# Side-chain replacements in a minibinder against a phosphopantetheinyl transferase

A single histidine, carried on a helix, marked the binding site on the target, a 4'-phosphopantetheinyl transferase family protein from *Ruminococcus* sp. All structures and binding changes described here were computed, not measured.

Target sequence: MKDELILYLLRTAEDNIPPGLADCIWMLSKERRRRAERFRHEKDRISSLMTALLARCIISDELGVPAPEILFGRGRYGKPFVKGAEDFHFSVSHTGRTSVFISDGMPIGVDAEEADRDVSDFEGMAERSFSEAELAALEESSDKRQEFLRIWTHKEALVKMKGTGLNVLLKNEDSKSASENIF

Starting 65-residue binder: STIVLVFVVPAPADRPPARLDPPVDDDDLNDDGFVLYRVRIRIKDGKVTATGKDDEGNELPIEVR

Folding the sequences together gives this model.
Amino acid sequence: MKDELILYLLRTAEDNIPPGLADCIWMLSKERRRRAERFRHEKDRISSLMTALLARCIISDELGVPAPEILFGRGRYGKPFVKGAEDFHFSVSHTGRTSVFISDGMPIGVDAEEADRDVSDFEGMAERSFSEAELAALEESSDKRQEFLRIWTHKEALVKMKGTGLNVLLKNEDSKSASENIF
Amino acid sequence: STIVLVFVVPAPADRPPARLDPPVDDDDLNDDGFVLYRVRIRIKDGKVTATGKDDEGNELPIEVR
């Protein structure tokens, strides 16, 4: 018997919400739609909106619930879940023009980063977030930026799978704004 | 260039996280300016395989790391 997961990867053009997806904005809540309209010219906000639309469409198809009727809640540390679907777990991430969705019957986490991402203070982030073993691996690496991204992406996915508050604190100080833009 | 994409699932043993490296490529966008890939991930005996395809059957070349 095989374990099988379906991951969805949406890639868009850099500059706008695709016209076919723009017609689906009405599926978001009224509060969500108003926030999205204020920020439609910023790439990070557009990517977050695309991720929210992707999630609603996929969850609608997988659960057989009309997309506008899906009700989301948030765990104690901000992880989104579908109300009334206790055996349905999902995780989302976005980076640049790419949005990712994965789901399973068990808790699951995903994180995506651009491989050439330039993180100007990754040593400081590592000092705040990495274990001694992880810091040693970073110090001994011949390509420290790539090793940082490897460790960071894994830690983010793990925290999302567990649904802990550490991910919110480690992600950035303005994680409330990011969480609000996802759903 | 590529996306570093890691997902984590609970495991009875310390199963390593699976890393996928899909390419970043705008040539596959449809007339509406997007592409959606479905990536089927199979986990068997601690091994991870992944096959990605869009709605037209075009493959997304994915390296499992």
């Amino acid at each position: 018997m095989k374990d099988e997961l379906i991951l969805y990867l949406l890639r868009t053009a850099e500059d706008n919400i695709p016209p076919g997806l723009a017609d689906c904005i009405w599926m978001l809540s009224k509060e969500r739609r108003r926030r999205a309209e204020r920020f439609r010219h910023e790439k990070d906000r557009i990517s977050s909106l695309m991720t929210a639309l992707l999630a609603r469409c996929i969850i609608s198809d997988e659960l057989g619930v009309p997309a506008p009727e899906i009700l989301f809640g948030r765990g104690r540390y901000g992880k989104p879940f579908v109300k009334g679907a206790e055996d349905f777990h999902f995780s989302v991430s976005h980076t640049g023009r790419t949005s990712v969705f994965i789901s399973d019957g068990m808790p699951i986490g995903v994180d995506a980063e651009e491989a050439d991402r330039d993180v100007s203070d990754f040593e400081g982030m590592a000092e705040r977030s990495f274990s001694e073993a992880e810091l040693a691996a970073l110090e001994e690496s011949s390509d420290k930026r790539q090793e940082f991204l490897r460790i960071w992406t894994h830690k983010e996915a793990l925290v999302k799978m567990k649904g802990t508050g550490l991910n919110v604190l480690l992600k950035n100080e303005d994680s409330k704004s990011a969480s609000e833009n996802i759903f | 260039s590529t996306i570093v994409l890691v997902f984590v699932v609970p495991a009875p043993a310390d199963r390593p996280p699976a890393r996928l490296d899909p390419p970043v490529d705008d040539d596959d966008l449809n007339d509406d300016g997007f592409v959606l890939y479905r990536v089927r991930i199979r986990i068997k005996d601690g091994k991870v395989t992944a096959t990605g395809k869009d709605d037209e059957g075009n493959e997304l070349p994915i390296e499992v790391r």

The binder's first strand paired with target Gly109 through Ala115, and its third with target Asp3 through Arg11. Each round modified the working design, the best so far. Residues are the binder's unless assigned to the target.

## Round 1

Introducing Leu36 to Met, Arg38 to Glu and Ile41 to Asn decreased predicted affinity. Within this third strand, Met36 added target Leu54 and Glu38 stayed against target Tyr8. Asn41 gained a hydrogen bond but lost target Leu7, perhaps a poor exchange on a hydrophobic surface.

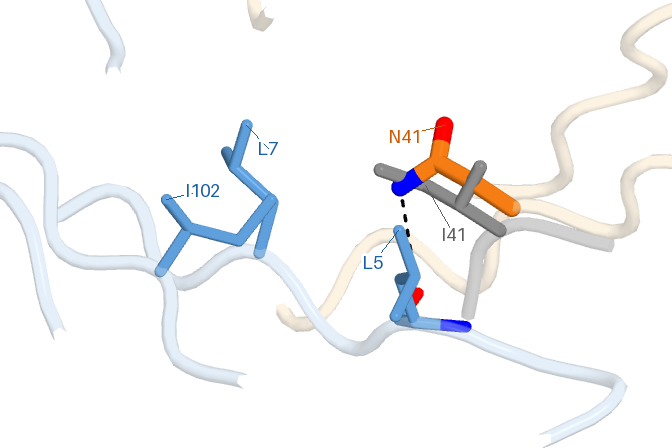
Ile41 (gray) to Asn (orange), with target Leu5, Leu7 and Ile102 (blue). Dashes in these pictures mark polar contacts in a single prediction; the text goes by what most predictions agree on, which may be fewer bonds.

## Round 2

The form carrying Gly33 to Lys and Leu36 to Met was predicted to grip far less tightly, and could not be placed reliably. Gly33 had hydrogen-bonded to target Ala13. Since Met36 had previously allowed docking, this loop may have needed glycine's flexibility.

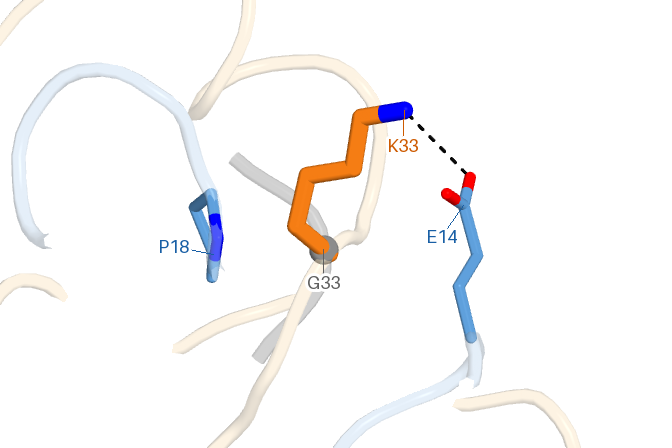
Gly33 to Lys, with target Glu14 and Pro18.

## Round 3

Val9 to Glu, Val35 to Ile and Arg38 to His seemed to hurt modelled binding. Both third-strand replacements preserved their contacts, whereas Glu9, in the first strand, approached target Asp104, suggesting charge repulsion.

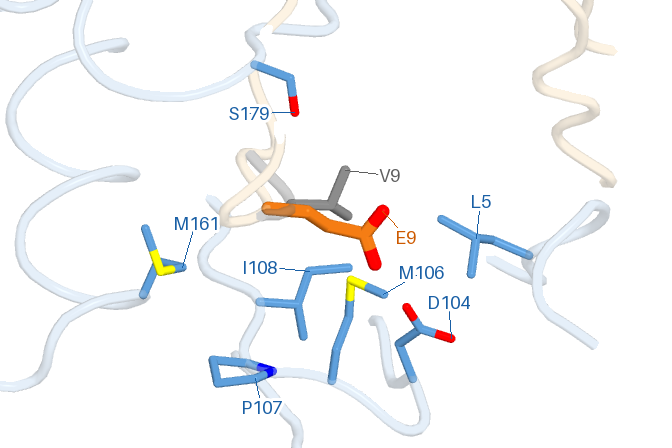
Val9 to Glu, with target Asp104, Met106 and Ile108.

## Round 4

For the variant with Asp25 to Glu, Ile41 to Pro and Leu60 to Asn, computed binding was far worse. No dependable complex emerged. Proline lacks an amide hydrogen and plausibly broke the backbone pairing with target Leu5, although its effect was not isolated.

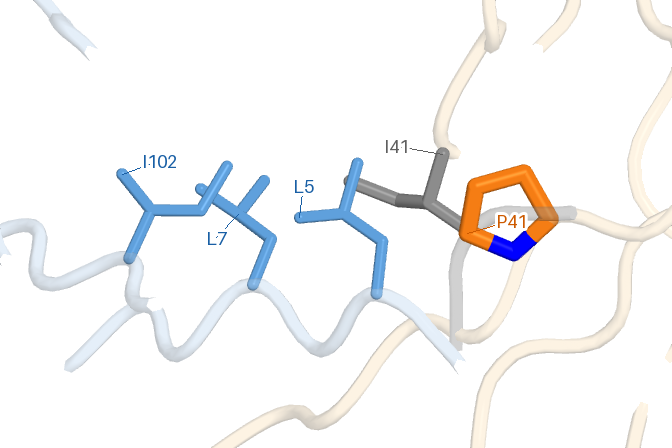
Ile41 to Pro, with target Leu5, Leu7 and Ile102.

## Round 5

Val6 to Leu, Pro10 to Val and Ile43 to Glu were predicted to impair binding severely. The binder's placement became uncertain, obscuring the cause. Ile43 had paired with target Asp3, so glutamate there might have been repelled.

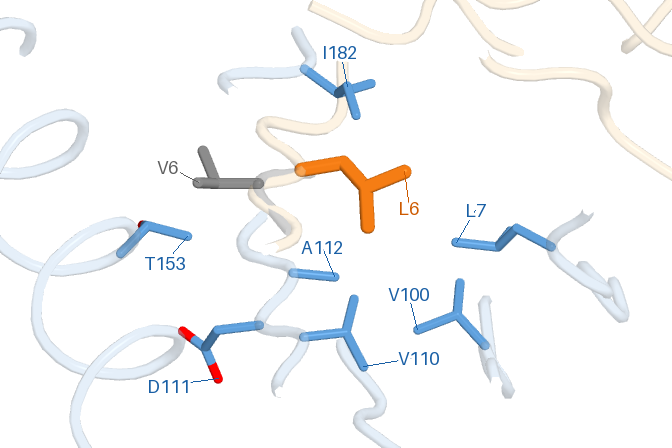
Val6 to Leu, with target Val110, Asp111 and Thr153.

## Round 6

Introducing Val9 to Leu, Arg19 to Asn and Leu29 to Trp greatly decreased predicted affinity. The binder shifted, and position 9 lost target Ile108. Loop residue 29 left target Thr12 and Ala13 for target Leu21 and Cys57, possibly to accommodate the bulky indole.

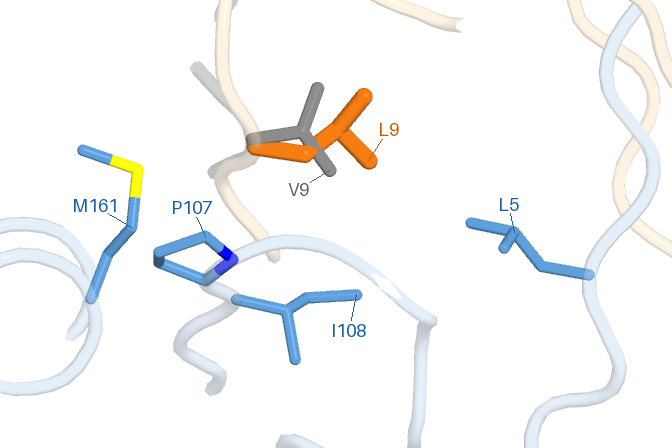
Val9 to Leu, with target Pro107, Ile108 and Met161.

## Round 7

The form carrying Leu36 to Gln and Arg40 to Asn had a far weaker modelled grip, with no credible docking arrangement. Leu36 had covered target Tyr8 and Leu10, while Arg40 had met target Glu4 and Ile6. Lost hydrophobic packing along the third strand was one plausible cause.

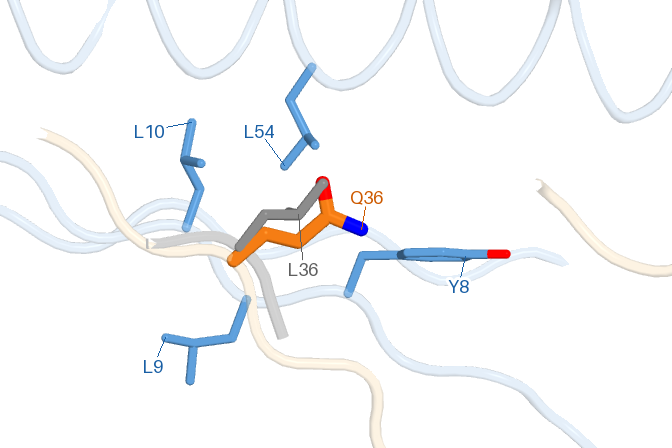
Leu36 to Gln, with target Tyr8, Leu10 and Leu54.

## Round 8

Val9 to Thr, Asp14 to Gly and Pro22 to Val seemed to help predicted binding, and entered the working design. Thr9, branched like valine, retained target Ile108. Position 14 still lacked a stable partner, and Val22 only grazed target Leu9. These contacts did not explain the gain.

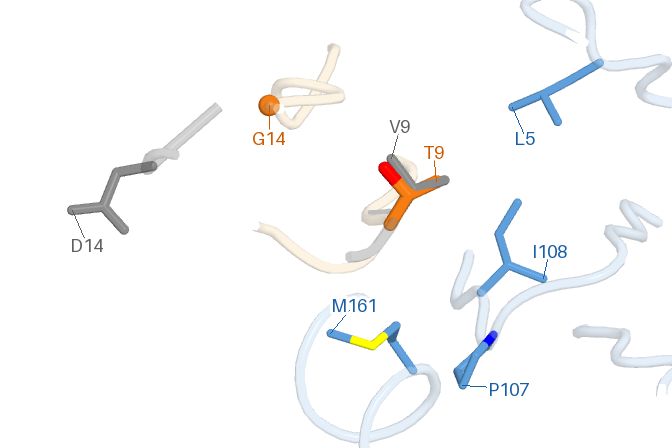
Val9 to Thr and Asp14 to Gly, with target Pro107, Ile108 and Met161.

## Round 9

For the variant with Pro17 to Tyr, Leu29 to Asp and Ile43 to Asn, computed binding was essentially unchanged, and the working design stood. Tyr17 settled against target His154 and Ser179, perhaps offsetting the packing lost at position 29. Asn43 preserved the backbone bond to target Asp3.

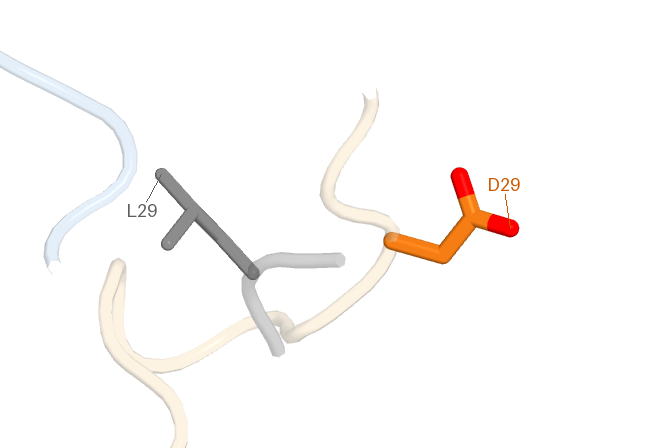
Leu29 to Asp, with the old binder overlaid on the new pose and no target residue near enough to draw.

## Round 10

Val4 to Arg, Val35 to Phe and Arg40 to Lys probably made no difference to predicted binding, and were not retained. Arg4 gained a hydrogen bond to target Gln146, Phe35 kept target Arg11, and Lys40 lost the salt bridge to target Glu4. Gain and loss may have cancelled.

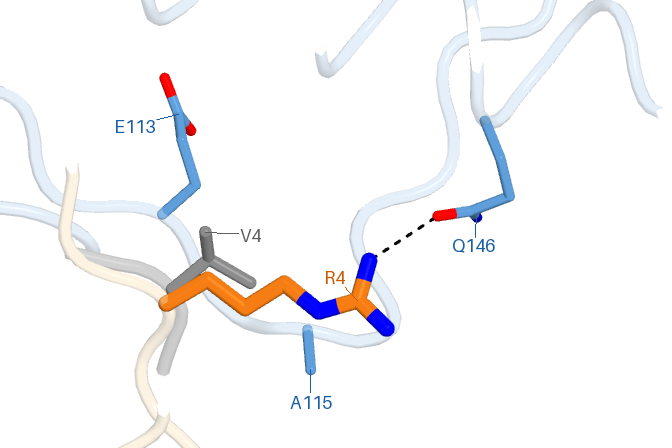
Val4 to Arg, with target Glu113, Ala115 and Gln146.

## Round 11

Introducing Pro10 to Val and Ala13 to Pro increased predicted affinity, and both were kept. Position 10 moved from target Met106, Pro107 and Met161 onto target Ile108, while Pro13 made no lasting contact. Ile3 replaced Thr2 opposite target Ala115, suggesting that the first strand had slid. Valine suits strands better than proline, although its presence in round 5 indicated that context mattered.

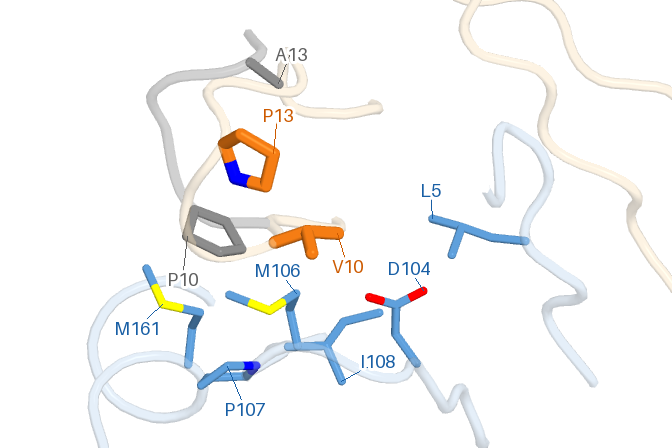
Pro10 to Val and Ala13 to Pro, with target Met106, Pro107 and Ile108.

## Round 12

The form carrying Arg19 to Lys and Lys53 to Arg was predicted to grip about as tightly, and was set aside. Both replacements conserved charge, and neither position engaged the target consistently before or after.

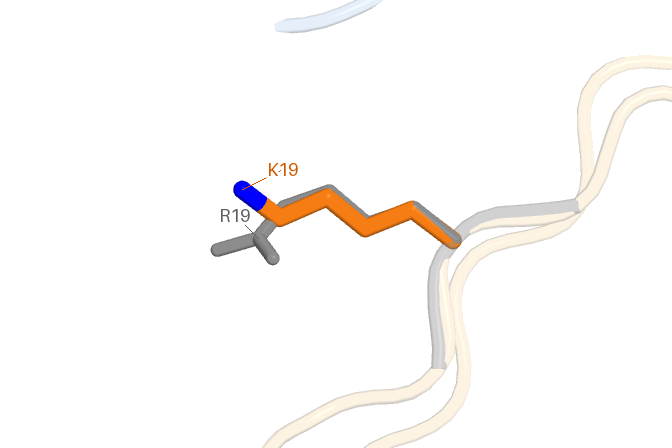
Arg19 to Lys, with no target residue near enough to draw.

## Round 13

Arg38 to Ser and Arg65 to Asp seemed not to matter for modelled binding, and were not adopted. Ser38 still touched target Tyr8. Terminal Asp65 turned a like-charge encounter with target Arg150 into a salt bridge, but Asp21 lost its own bridge to that arginine, possibly erasing the benefit.

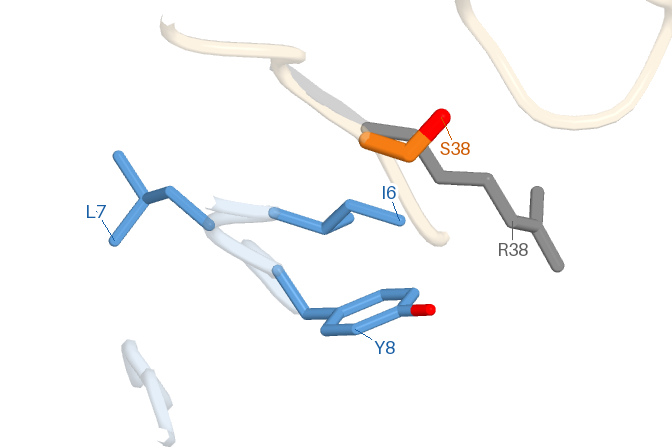
Arg38 to Ser, with target Ile6, Leu7 and Tyr8.

## Round 14

For the variant with Val6 to Leu and Ala11 to Ile, computed binding was better, and it became the working design. Ala11 had touched target Pro107 and Met161; Ile11 paired with target Gly109 and lay against the target's helical His154, Ala157, Leu158 and Met161. Position 6 exchanged target Leu7 for target Thr98 and Glu114, and Leu5 now paired with target Ala115. The larger side chain at 11, absent when Leu6 appeared in round 5, may have anchored this new strand register.

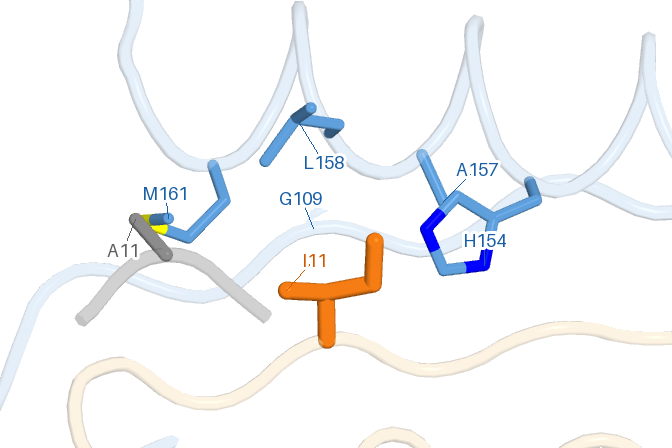
Ala11 to Ile, with target His154, Ala157, Leu158 and Met161, the old binder overlaid on the new pose.

## Round 15

Phe7 to Glu and Val8 to Gln were predicted to impair binding severely. The binder moved, and position 7 lost its backbone bond to target Glu113 and its packing against target Ala115, Gln146, Leu149 and Arg150. Gln8 left target Ala112. Polar side chains apparently could not hold this stretch in place.

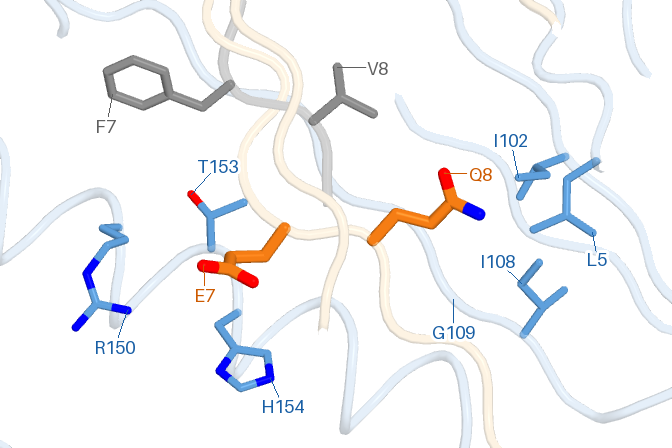
Phe7 to Glu and Val8 to Gln, with target Ile108, Arg150 and His154, the old binder overlaid on the new pose.

## Round 16

Introducing Val10 to Gln, Arg38 to Trp and Ile41 to Met decreased predicted affinity. Gln10 hydrogen-bonded to target Asp104 but gave up target Ile102 and Val110. Trp38 lost target Ile6, while Met41 added packing. The first strand slipped back toward its previous register, perhaps for want of hydrophobic anchoring at position 10.

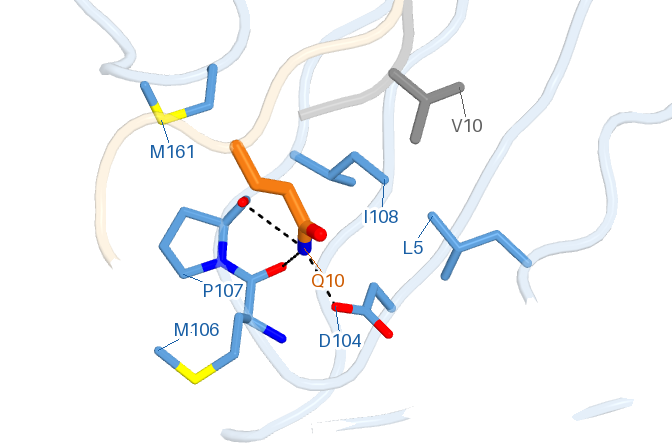
Val10 to Gln, with target Asp104, Met106 and Ile108, the old binder overlaid on the new pose.

## The final design and the target's preferences

The best design came from round 14 and was predicted to bind far better than the start. It carried Val6 to Leu, Val9 to Thr, Pro10 to Val, Ala11 to Ile, Ala13 to Pro, Asp14 to Gly and Pro22 to Val.

Final sequence: STIVLLFVTVIPPGRPPARLDVPVDDDDLNDDGFVLYRVRIRIKDGKVTATGKDDEGNELPIEVR

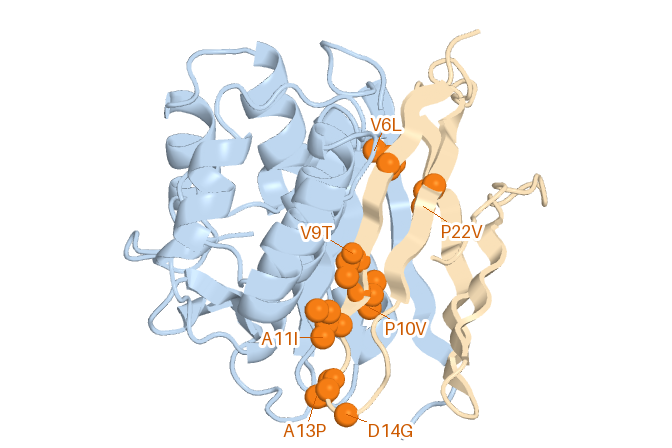
The final complex, with the target pale blue, the binder pale orange and replaced side chains as orange spheres.

Although no replacement was tested alone, the predictions favored two backbone-paired strands with largely hydrophobic side chains. In the first, they favored aromatic Phe7 beside target Leu149 and Arg150, nonpolar Leu6 and Val8, and branched Thr9, Val10 and Ile11, the last against the target helix bearing His154. In the third, they favored intact pairing at positions 35, 37, 39, 41 and 43, with hydrophobic Leu36 and Ile41 and glycine at the preceding loop position 33.

Peripheral charge changes offered little. The predictions disfavored variants with charged or amide side chains at positions 7 through 10, glutamine at 36, proline or asparagine at 41, or added bulk at 29 and 33.